# Mutating a nanobody against a FERM domain-containing protein

The target is a FERM domain-containing protein.

Target sequence: MDFYQFFGKYIRVTFIDGEVMEGFCNTYNTKYDTEDELYDELTIENAKYAYFGFDESEVSKIEEIEKFDW

Starting nanobody, numbered sequentially along its chain: EVQLVESGGGLVQPGGSLRLSCAASGFTFRFYLMSWVRQAPGKGLEWVSYILGASLRTNYADSVKGRFTISRDNSKNTLYLQMNSLRAEDTASYYCARERAKYKEYDVWGQGTLVTVSS

The two are predicted to dock like this:
């Protein structure tokens, strides 16, 4: 999954445990910026979190969604 | 090579102002949460402020709210800290740091720039 495409987008994330979270993708940490990283990482912001981080190994799918305010 | 280089520190009187800059290179700056962290002489590290990449949302330690403003210019790969109404307790080395936001850990640090607030 190419995490880069979601930077600066509103997204719905389905995690491998079935949990779902929606928000605005506000950071992207590429595994290629450090030698010892296996996975790209994103953070999202929403009504609950100023930023919440996850990596590729935690995610079942990501969908771009329409802009929303919270 | 990933680098952060701070500048703009110096000696200032109480009530004065300084603007710190942090030049970033070797990574895609706009993607990353960036932070200022300070260390007063003989003390531990104290988080000052952060700014997010895409949203530019900011947050501040209570000790600096209303006096300090973090900002960034992604076209220049530069992070800023505007410090107003400086007090003696703001005397510290100020560090620019890149955060690995999932882990809330700093993975790249600058060398620091010294701010001394003294009469």
């Amino acid at each position: 999954m190419d995490f880069y495409q979601f930077f600066g987008k509103y997204i719905r994330v389905t995690f491998i445990d079935g949990e779902v979270m929606e928000g605005f993708c506000n950071t992207y940490n590429t595994k290629y910026d450090t030698e010892d990283e296996l996975y790209d990482e994103l953070t999202i912001e929403n009504a609950k979190y100023a930023y919440f981080g996850f990596d590729e190994s935690e995610v079942s799918k990501i969908e771009e969604i329409e802009k929303f305010d919270w | 090579e990933v680098q952060l280089v701070e500048s703009g520190g110096g000696l200032v009187q109480p009530g004065g102002s300084l603007r710190l800059s942090c030049a970033a290179s070797g990574f895609t700056f706009r993607f990353y949460l960036m932070s200022w962290v300070r260390q007063a002489p003989g003390k531990g590290l104290e988080w000052v402020s952060y700014i997010l990449g895409a949203s530019l949302r900011t947050n501040y330690a209570d000790s600096v709210k209303g006096r300090f403003t973090i900002s960034r210019d992604n076209s220049k790969n530069t992070l800023y800290l505007q410090m107003n109404s400086l007090r003696a307790e703001d005397t510290a080395s100020y560090y620019c740091a890149r955060e690995r936001a999932k882990y809330k850990e700093y993975d790249v640090w600058g060398q620091g720039t010294l701010v001394t607030v003294s009469s």

Every structure and binding effect described here is a computational prediction, not a measurement.

## Phe27→Asn and Arg30→Glu

Both residues sit in the binder's CDR1 loop, where Phe27 grazes target Asp33 and Arg30 brushes target Tyr4 and Phe7. Once both mutations are introduced, the predicted interaction strengthens, and this design becomes the running best.

Asn27 has no lasting target contact, and Glu30 only skims Phe7. The gain may be indirect, since neighboring binder Thr28 now packs against Asp33 and hydrogen-bonds to it. Neither mutation can be credited alone.

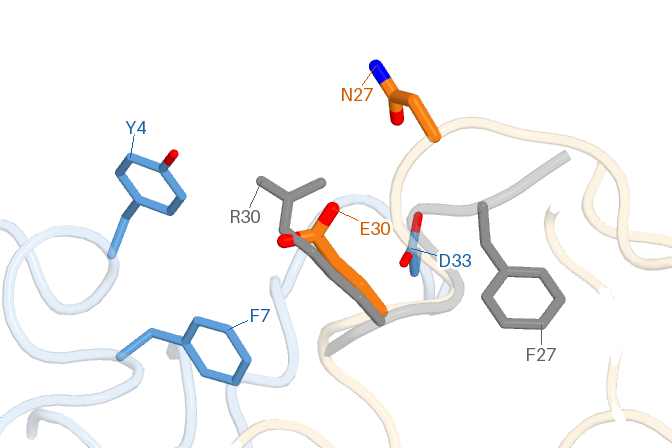
Phe27→Asn and Arg30→Glu near target Tyr4, Phe7 and Asp33, with old side chains in gray, new ones in orange and target residues in blue. Throughout, dashed lines are the polar contacts of just the one model drawn; some don't hold up in repeat predictions, and the text doesn't count them.

## Arg98→Leu

Arg98, in the binder's CDR3, forms a salt bridge with target Asp33. The leucine variant is predicted to bind much less tightly than the running best.

Leu98 only grazes target Asn29, while binder Thr28 and Tyr32 lose their packing on Asp33 and Asn29, respectively. A hydrocarbon side chain cannot pair with a carboxylate, which likely explains much of the cost.

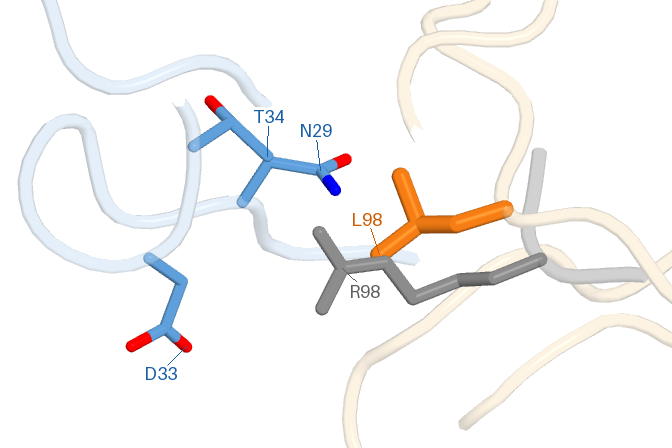
Arg98→Leu beside target Asn29, Asp33 and Thr34.

## Tyr32→Lys and Ser55→Thr

Binder Tyr32, in CDR1, lies against target Asn29 and Asp33 and hydrogen-bonds to the latter. Ser55, in CDR2, contacts target Phe24 and hydrogen-bonds to Glu45. Together, these mutations are expected to impair binding severely.

Thr55 keeps the serine's contacts. Lys32 forms a salt bridge with Asp33, but the ring's packing disappears, as does binder Thr28's hold on Asp33. This points toward the lysine, although the paired change cannot prove it.

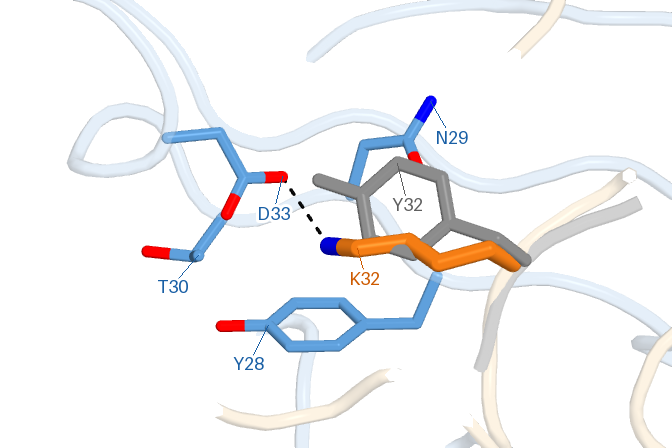
Tyr32→Lys beside target Tyr28, Asn29, Thr30 and Asp33.

## Glu99→Ala

Glu99, in the binder's CDR3, hydrogen-bonds to target Tyr51. With alanine in its place, the modelled interaction weakens.

Ala99 makes a backbone hydrogen bond to target Asn29, and binder Ala101 trades its packing on Tyr51 for contacts with Glu41. The glutamate probably both accepts a bond from the tyrosine's hydroxyl and keeps the loop positioned against it.

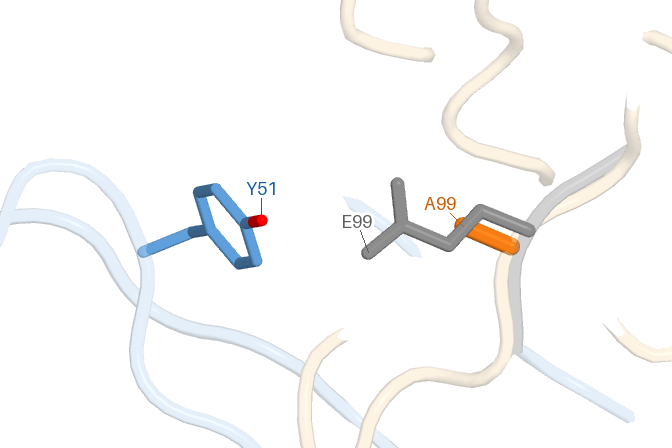
Glu99→Ala beside target Tyr51.

## Arg98→Thr

This design replaces the binder arginine that pairs with target Asp33 with a small polar residue. The variant is computed to bind less tightly than the running best.

Thr98 makes no consistent contact with the target. The penalty is milder than with leucine, but polarity alone seems insufficient without arginine's reach and charge.

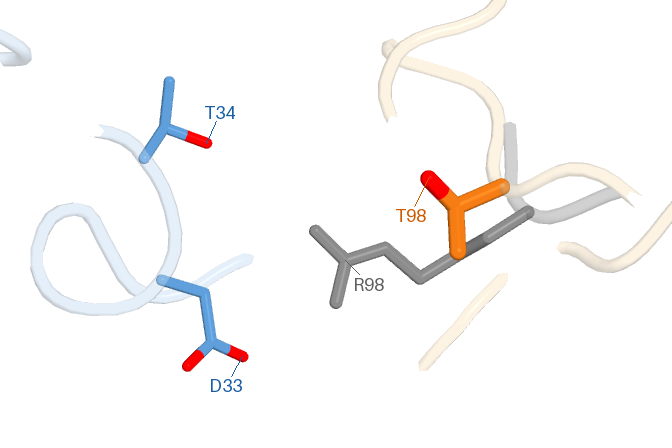
Arg98→Thr beside target Asp33 and Thr34.

## Arg98→Gly

Here the binder side chain that bridges to target Asp33 is removed altogether. Arg98→Gly is predicted to impair binding greatly.

No reliable bound structure emerges, so there are no new contacts to interpret. All three replacements remove the positive charge, suggesting that the salt bridge matters, and glycine may also loosen the base of CDR3.

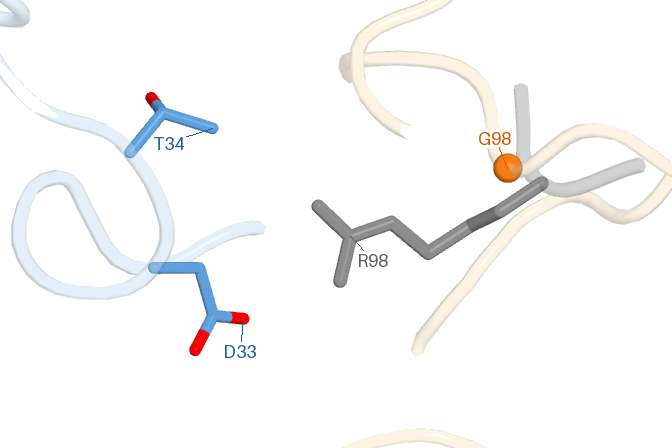
Arg98→Gly beside target Asp33 and Thr34.

## Ser55→Gly

Binder Ser55 rests on target Phe24 and offers a hydrogen bond to Glu45. Once glycine is introduced, the predicted interaction strengthens, and the mutation joins the running best.

Gly55 loses that bond and hardly meets Phe24, while binder Ala101 gains a backbone hydrogen bond to target Asn29. Local contacts do not explain the gain. Glycine allows backbone angles that other residues disfavor, so it may let CDR2 settle with less strain.

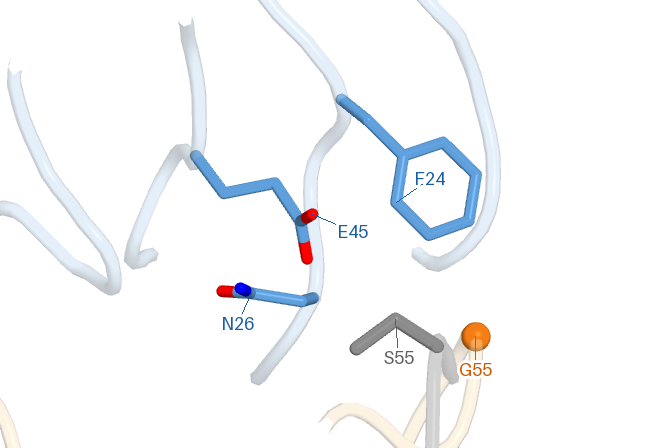
Ser55→Gly beside target Phe24, Asn26 and Glu45.

## Ala54→Val

Ala54, in the binder's CDR2, nestles against target Phe7, Phe24 and Asn26, and shares a backbone hydrogen bond with Asn26. The valine variant is expected to bind far less tightly than the running best.

Val54 keeps all these contacts, so they do not account for the drop. Plausibly, the space suits a methyl group, and a branched side chain crowds it or strains the loop.

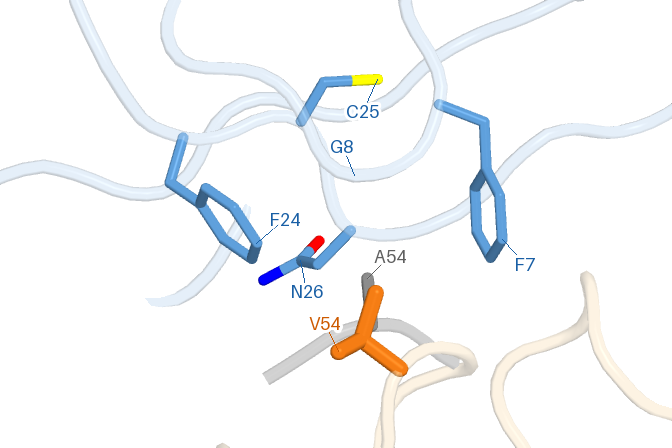
Ala54→Val among target Phe7, Gly8, Phe24, Cys25 and Asn26.

## Glu99→Leu

This mutation puts a hydrophobic side chain where the binder's glutamate hydrogen-bonds to target Tyr51. The prediction is that it impairs binding.

Leu99 does pack against Tyr51, but binder Leu52 and Ala101 no longer do. As with alanine, losing the hydrogen bond coincides with losing neighboring contacts, suggesting that glutamate helps organize the binder around this ring.

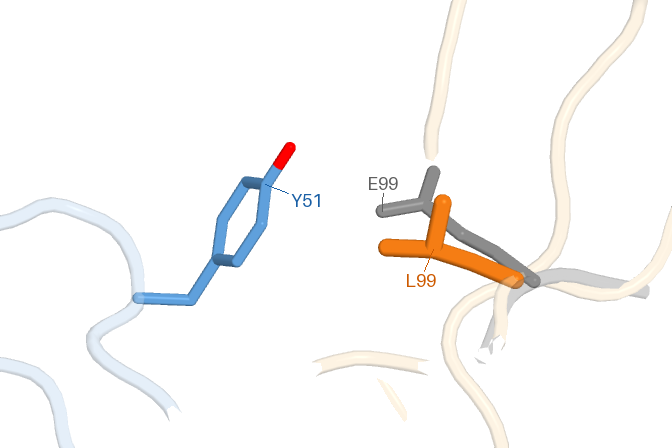
Glu99→Leu beside target Tyr51.

## Tyr32→Lys and Lys104→Arg

Binder Tyr32 packs against target Asn29 and Asp33, hydrogen-bonding to Asp33, while Lys104 in CDR3 lightly touches Tyr51. With both replaced, the computed interaction weakens sharply.

Arg104 remains marginal. Lys32 again pairs with Asp33, and binder Thr28 again loses it. The binder's N-terminus meets the target, with Val2 contacting Asp33 but Glu1 near the like-charged Glu35. Tyr32→Lys is never tested alone, yet both designs carrying it suggest that a salt bridge is a poor trade for the ring.

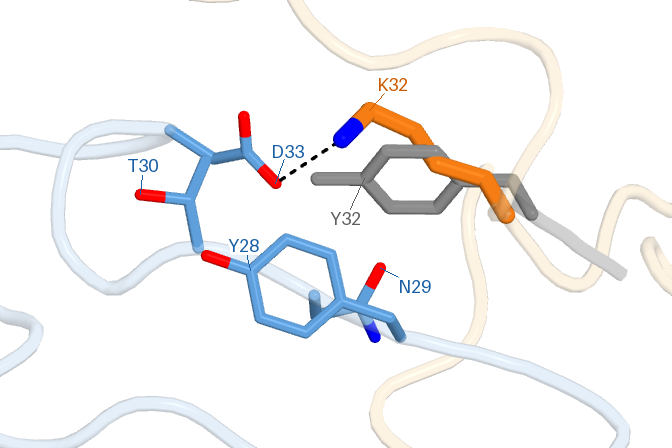
Tyr32→Lys near target Tyr28, Asn29, Thr30 and Asp33.

## Tyr103→Asp

Tyr103, in the binder's CDR3, skirts target Glu37, Glu41 and Asp55. The aspartate variant is predicted to bind less tightly than the running best.

Asp103 places a negative charge near Glu37 and Glu41, so repulsion is the likely cause. Even a lightly engaged position can respond to the charge around it.

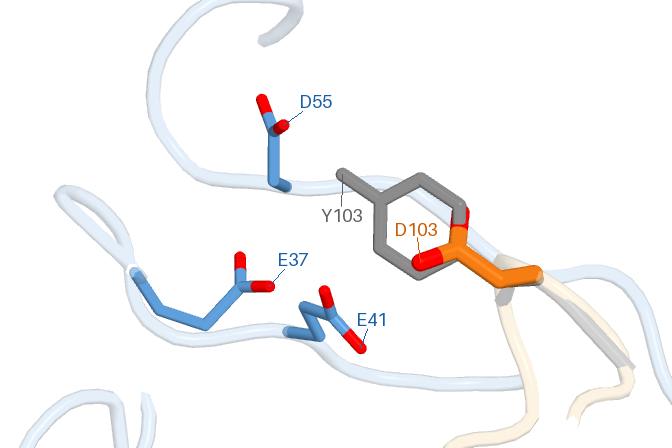
Tyr103→Asp near target Glu37, Glu41 and Asp55.

## Leu52→Phe

Leu52, in the binder's CDR2, sits against target Asn26 and Tyr51. Leu52→Phe is expected to improve binding, and it is carried into the running best.

Phe52 keeps both partners, and its broad ring may fit against them more fully. The gain comes despite a few lost contacts elsewhere, including binder Ala101's backbone bond to target Asn29.

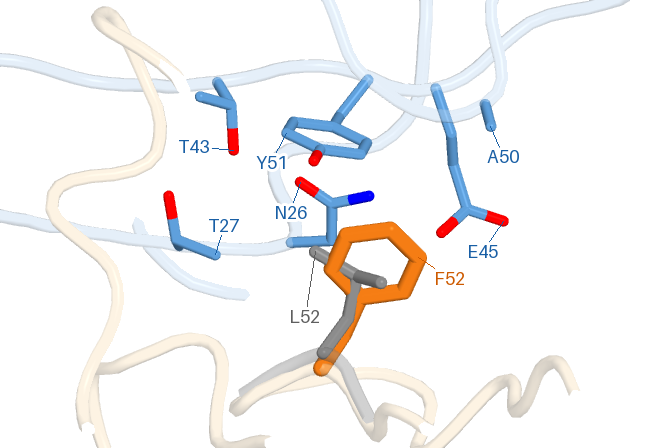
Leu52→Phe among target Asn26, Thr27, Thr43, Glu45, Ala50 and Tyr51.

## Arg57→Pro

Binder Arg57, in CDR2, lies along target Glu45 and forms a salt bridge with it. Once proline is introduced, the modelled interaction weakens greatly.

Pro57 scarcely reaches Glu45, and binder Gly53 and Ala54 both lose their backbone hydrogen bonds to target Asn26. Proline probably does double damage, removing a charge and distorting the loop with its rigid ring.

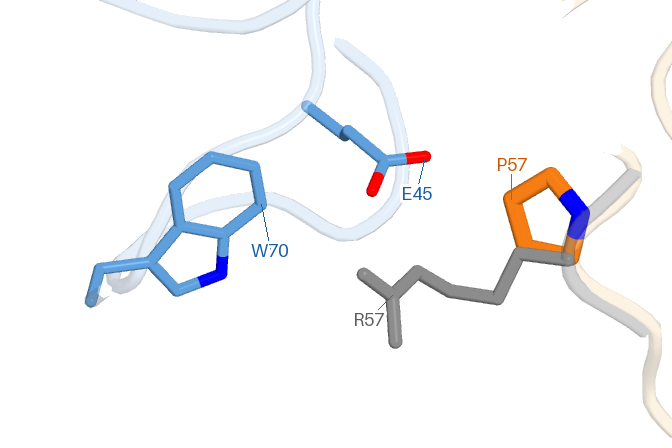
Arg57→Pro near target Glu45 and Trp70.

## Ala54→Trp and Lys102→Arg

Binder Ala54 contacts target Phe7, Phe24 and Asn26. Lys102, in CDR3, stretches across target Glu41, Gly53 and Phe54 and forms salt bridges with Asp55 and Glu58. The double variant is computed to bind much less tightly than the running best.

Trp54 packs against Phe7, Gly8 and Phe24 but loses Asn26, including the backbone bond. Arg102 keeps the packing and the Glu58 bridge but loses Asp55. Crowding at position 54 would fit the valine result, though either mutation could contribute.

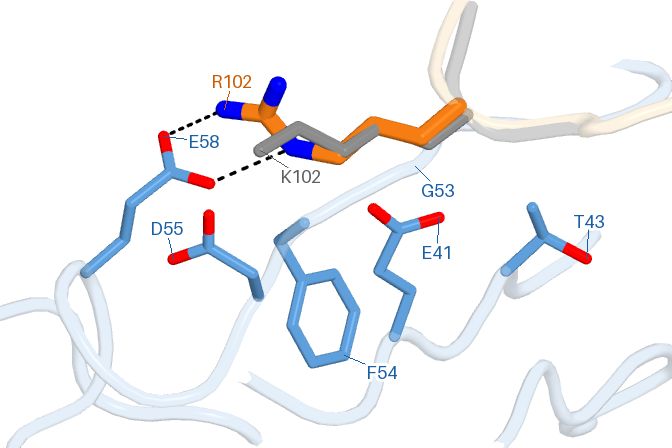
Lys102→Arg among target Glu41, Thr43, Gly53, Phe54, Asp55 and Glu58.

## Glu30→Gly

Binder Glu30, in CDR1, only brushes target Phe7. Glu30→Gly is predicted to impair binding severely.

No dependable bound structure is obtained, and so faint a contact cannot explain that. Since both arginine and glutamate support a complex here, glycine may leave CDR1 too flexible.

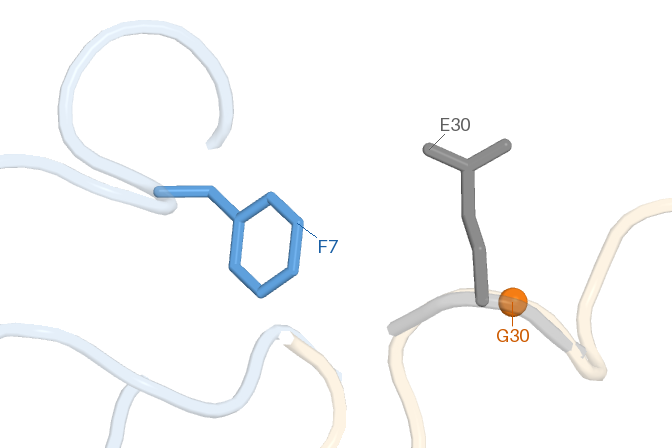
Glu30→Gly beside target Phe7.

## Gly55→Ser

Binder Gly55 makes only glancing contact with target Phe24, and this mutation restores the original serine, now alongside Phe52. With serine back, the predicted interaction weakens.

Ser55 regains its packing on Phe24 and its hydrogen bond to Glu45, but binder Gly53 and Ala54 lose their backbone bonds to target Asn26. Those bonds coexisted with serine when position 52 was leucine, so their loss is not the whole explanation. In both settings, glycine seems to suit the loop's shape better.

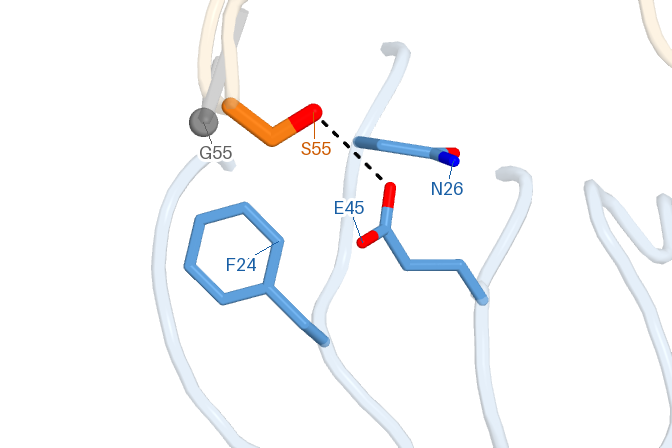
Gly55→Ser beside target Phe24, Asn26 and Glu45.

## The overall best design

The best design carries Phe27→Asn, Arg30→Glu, Leu52→Phe and Ser55→Gly. It is predicted to bind far more tightly than the starting nanobody, and its interface is modelled with confidence.

Final sequence: EVQLVESGGGLVQPGGSLRLSCAASGNTFEFYLMSWVRQAPGKGLEWVSYIFGAGLRTNYADSVKGRFTISRDNSKNTLYLQMNSLRAEDTASYYCARERAKYKEYDVWGQGTLVTVSS

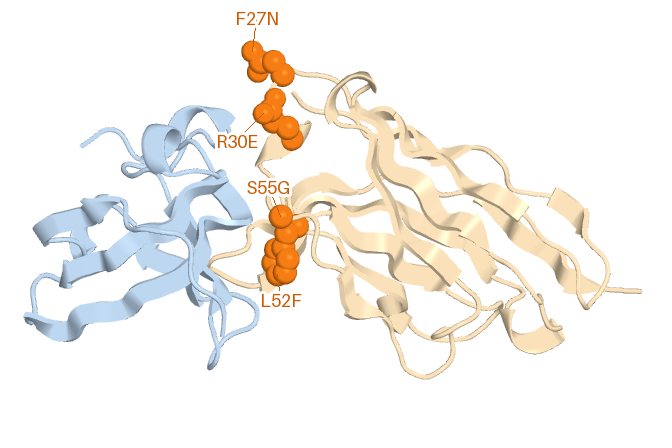
The whole final complex, with the target in pale blue, the binder in pale orange and the side chains that differ from the start as orange spheres.

## What this target wants from a binder

The predictions favor positive side chains facing the target's acidic residues. Binder Arg98 pairs with Asp33, Arg57 with Glu45, Arg100 with Glu37 and Glu41, and Lys102 with Asp55 and Glu58. The evidence is firmest for Arg98, as Arg100 is never mutated and Lys102 never alone.

They also favor aromatic packing supported by hydrogen bonds. Binder Phe31 meets target Tyr4, Phe7 and Tyr28, while Tyr32 and Thr28 hold Asp33. Target Tyr51 is surrounded by binder Leu33, Tyr50, Phe52, Ala101 and Lys104, with Glu99 supplying a hydrogen bond. In CDR2, phenylalanine is preferred at 52, a small alanine at 54 and glycine at 55, with the backbone of residues 53 and 54 bonded to target Asn26.

The changes they disfavor are added bulk at binder position 54, proline at 57, glycine at 30, negative charge at 103, loss of Arg98 or Glu99, and probably lysine at 32.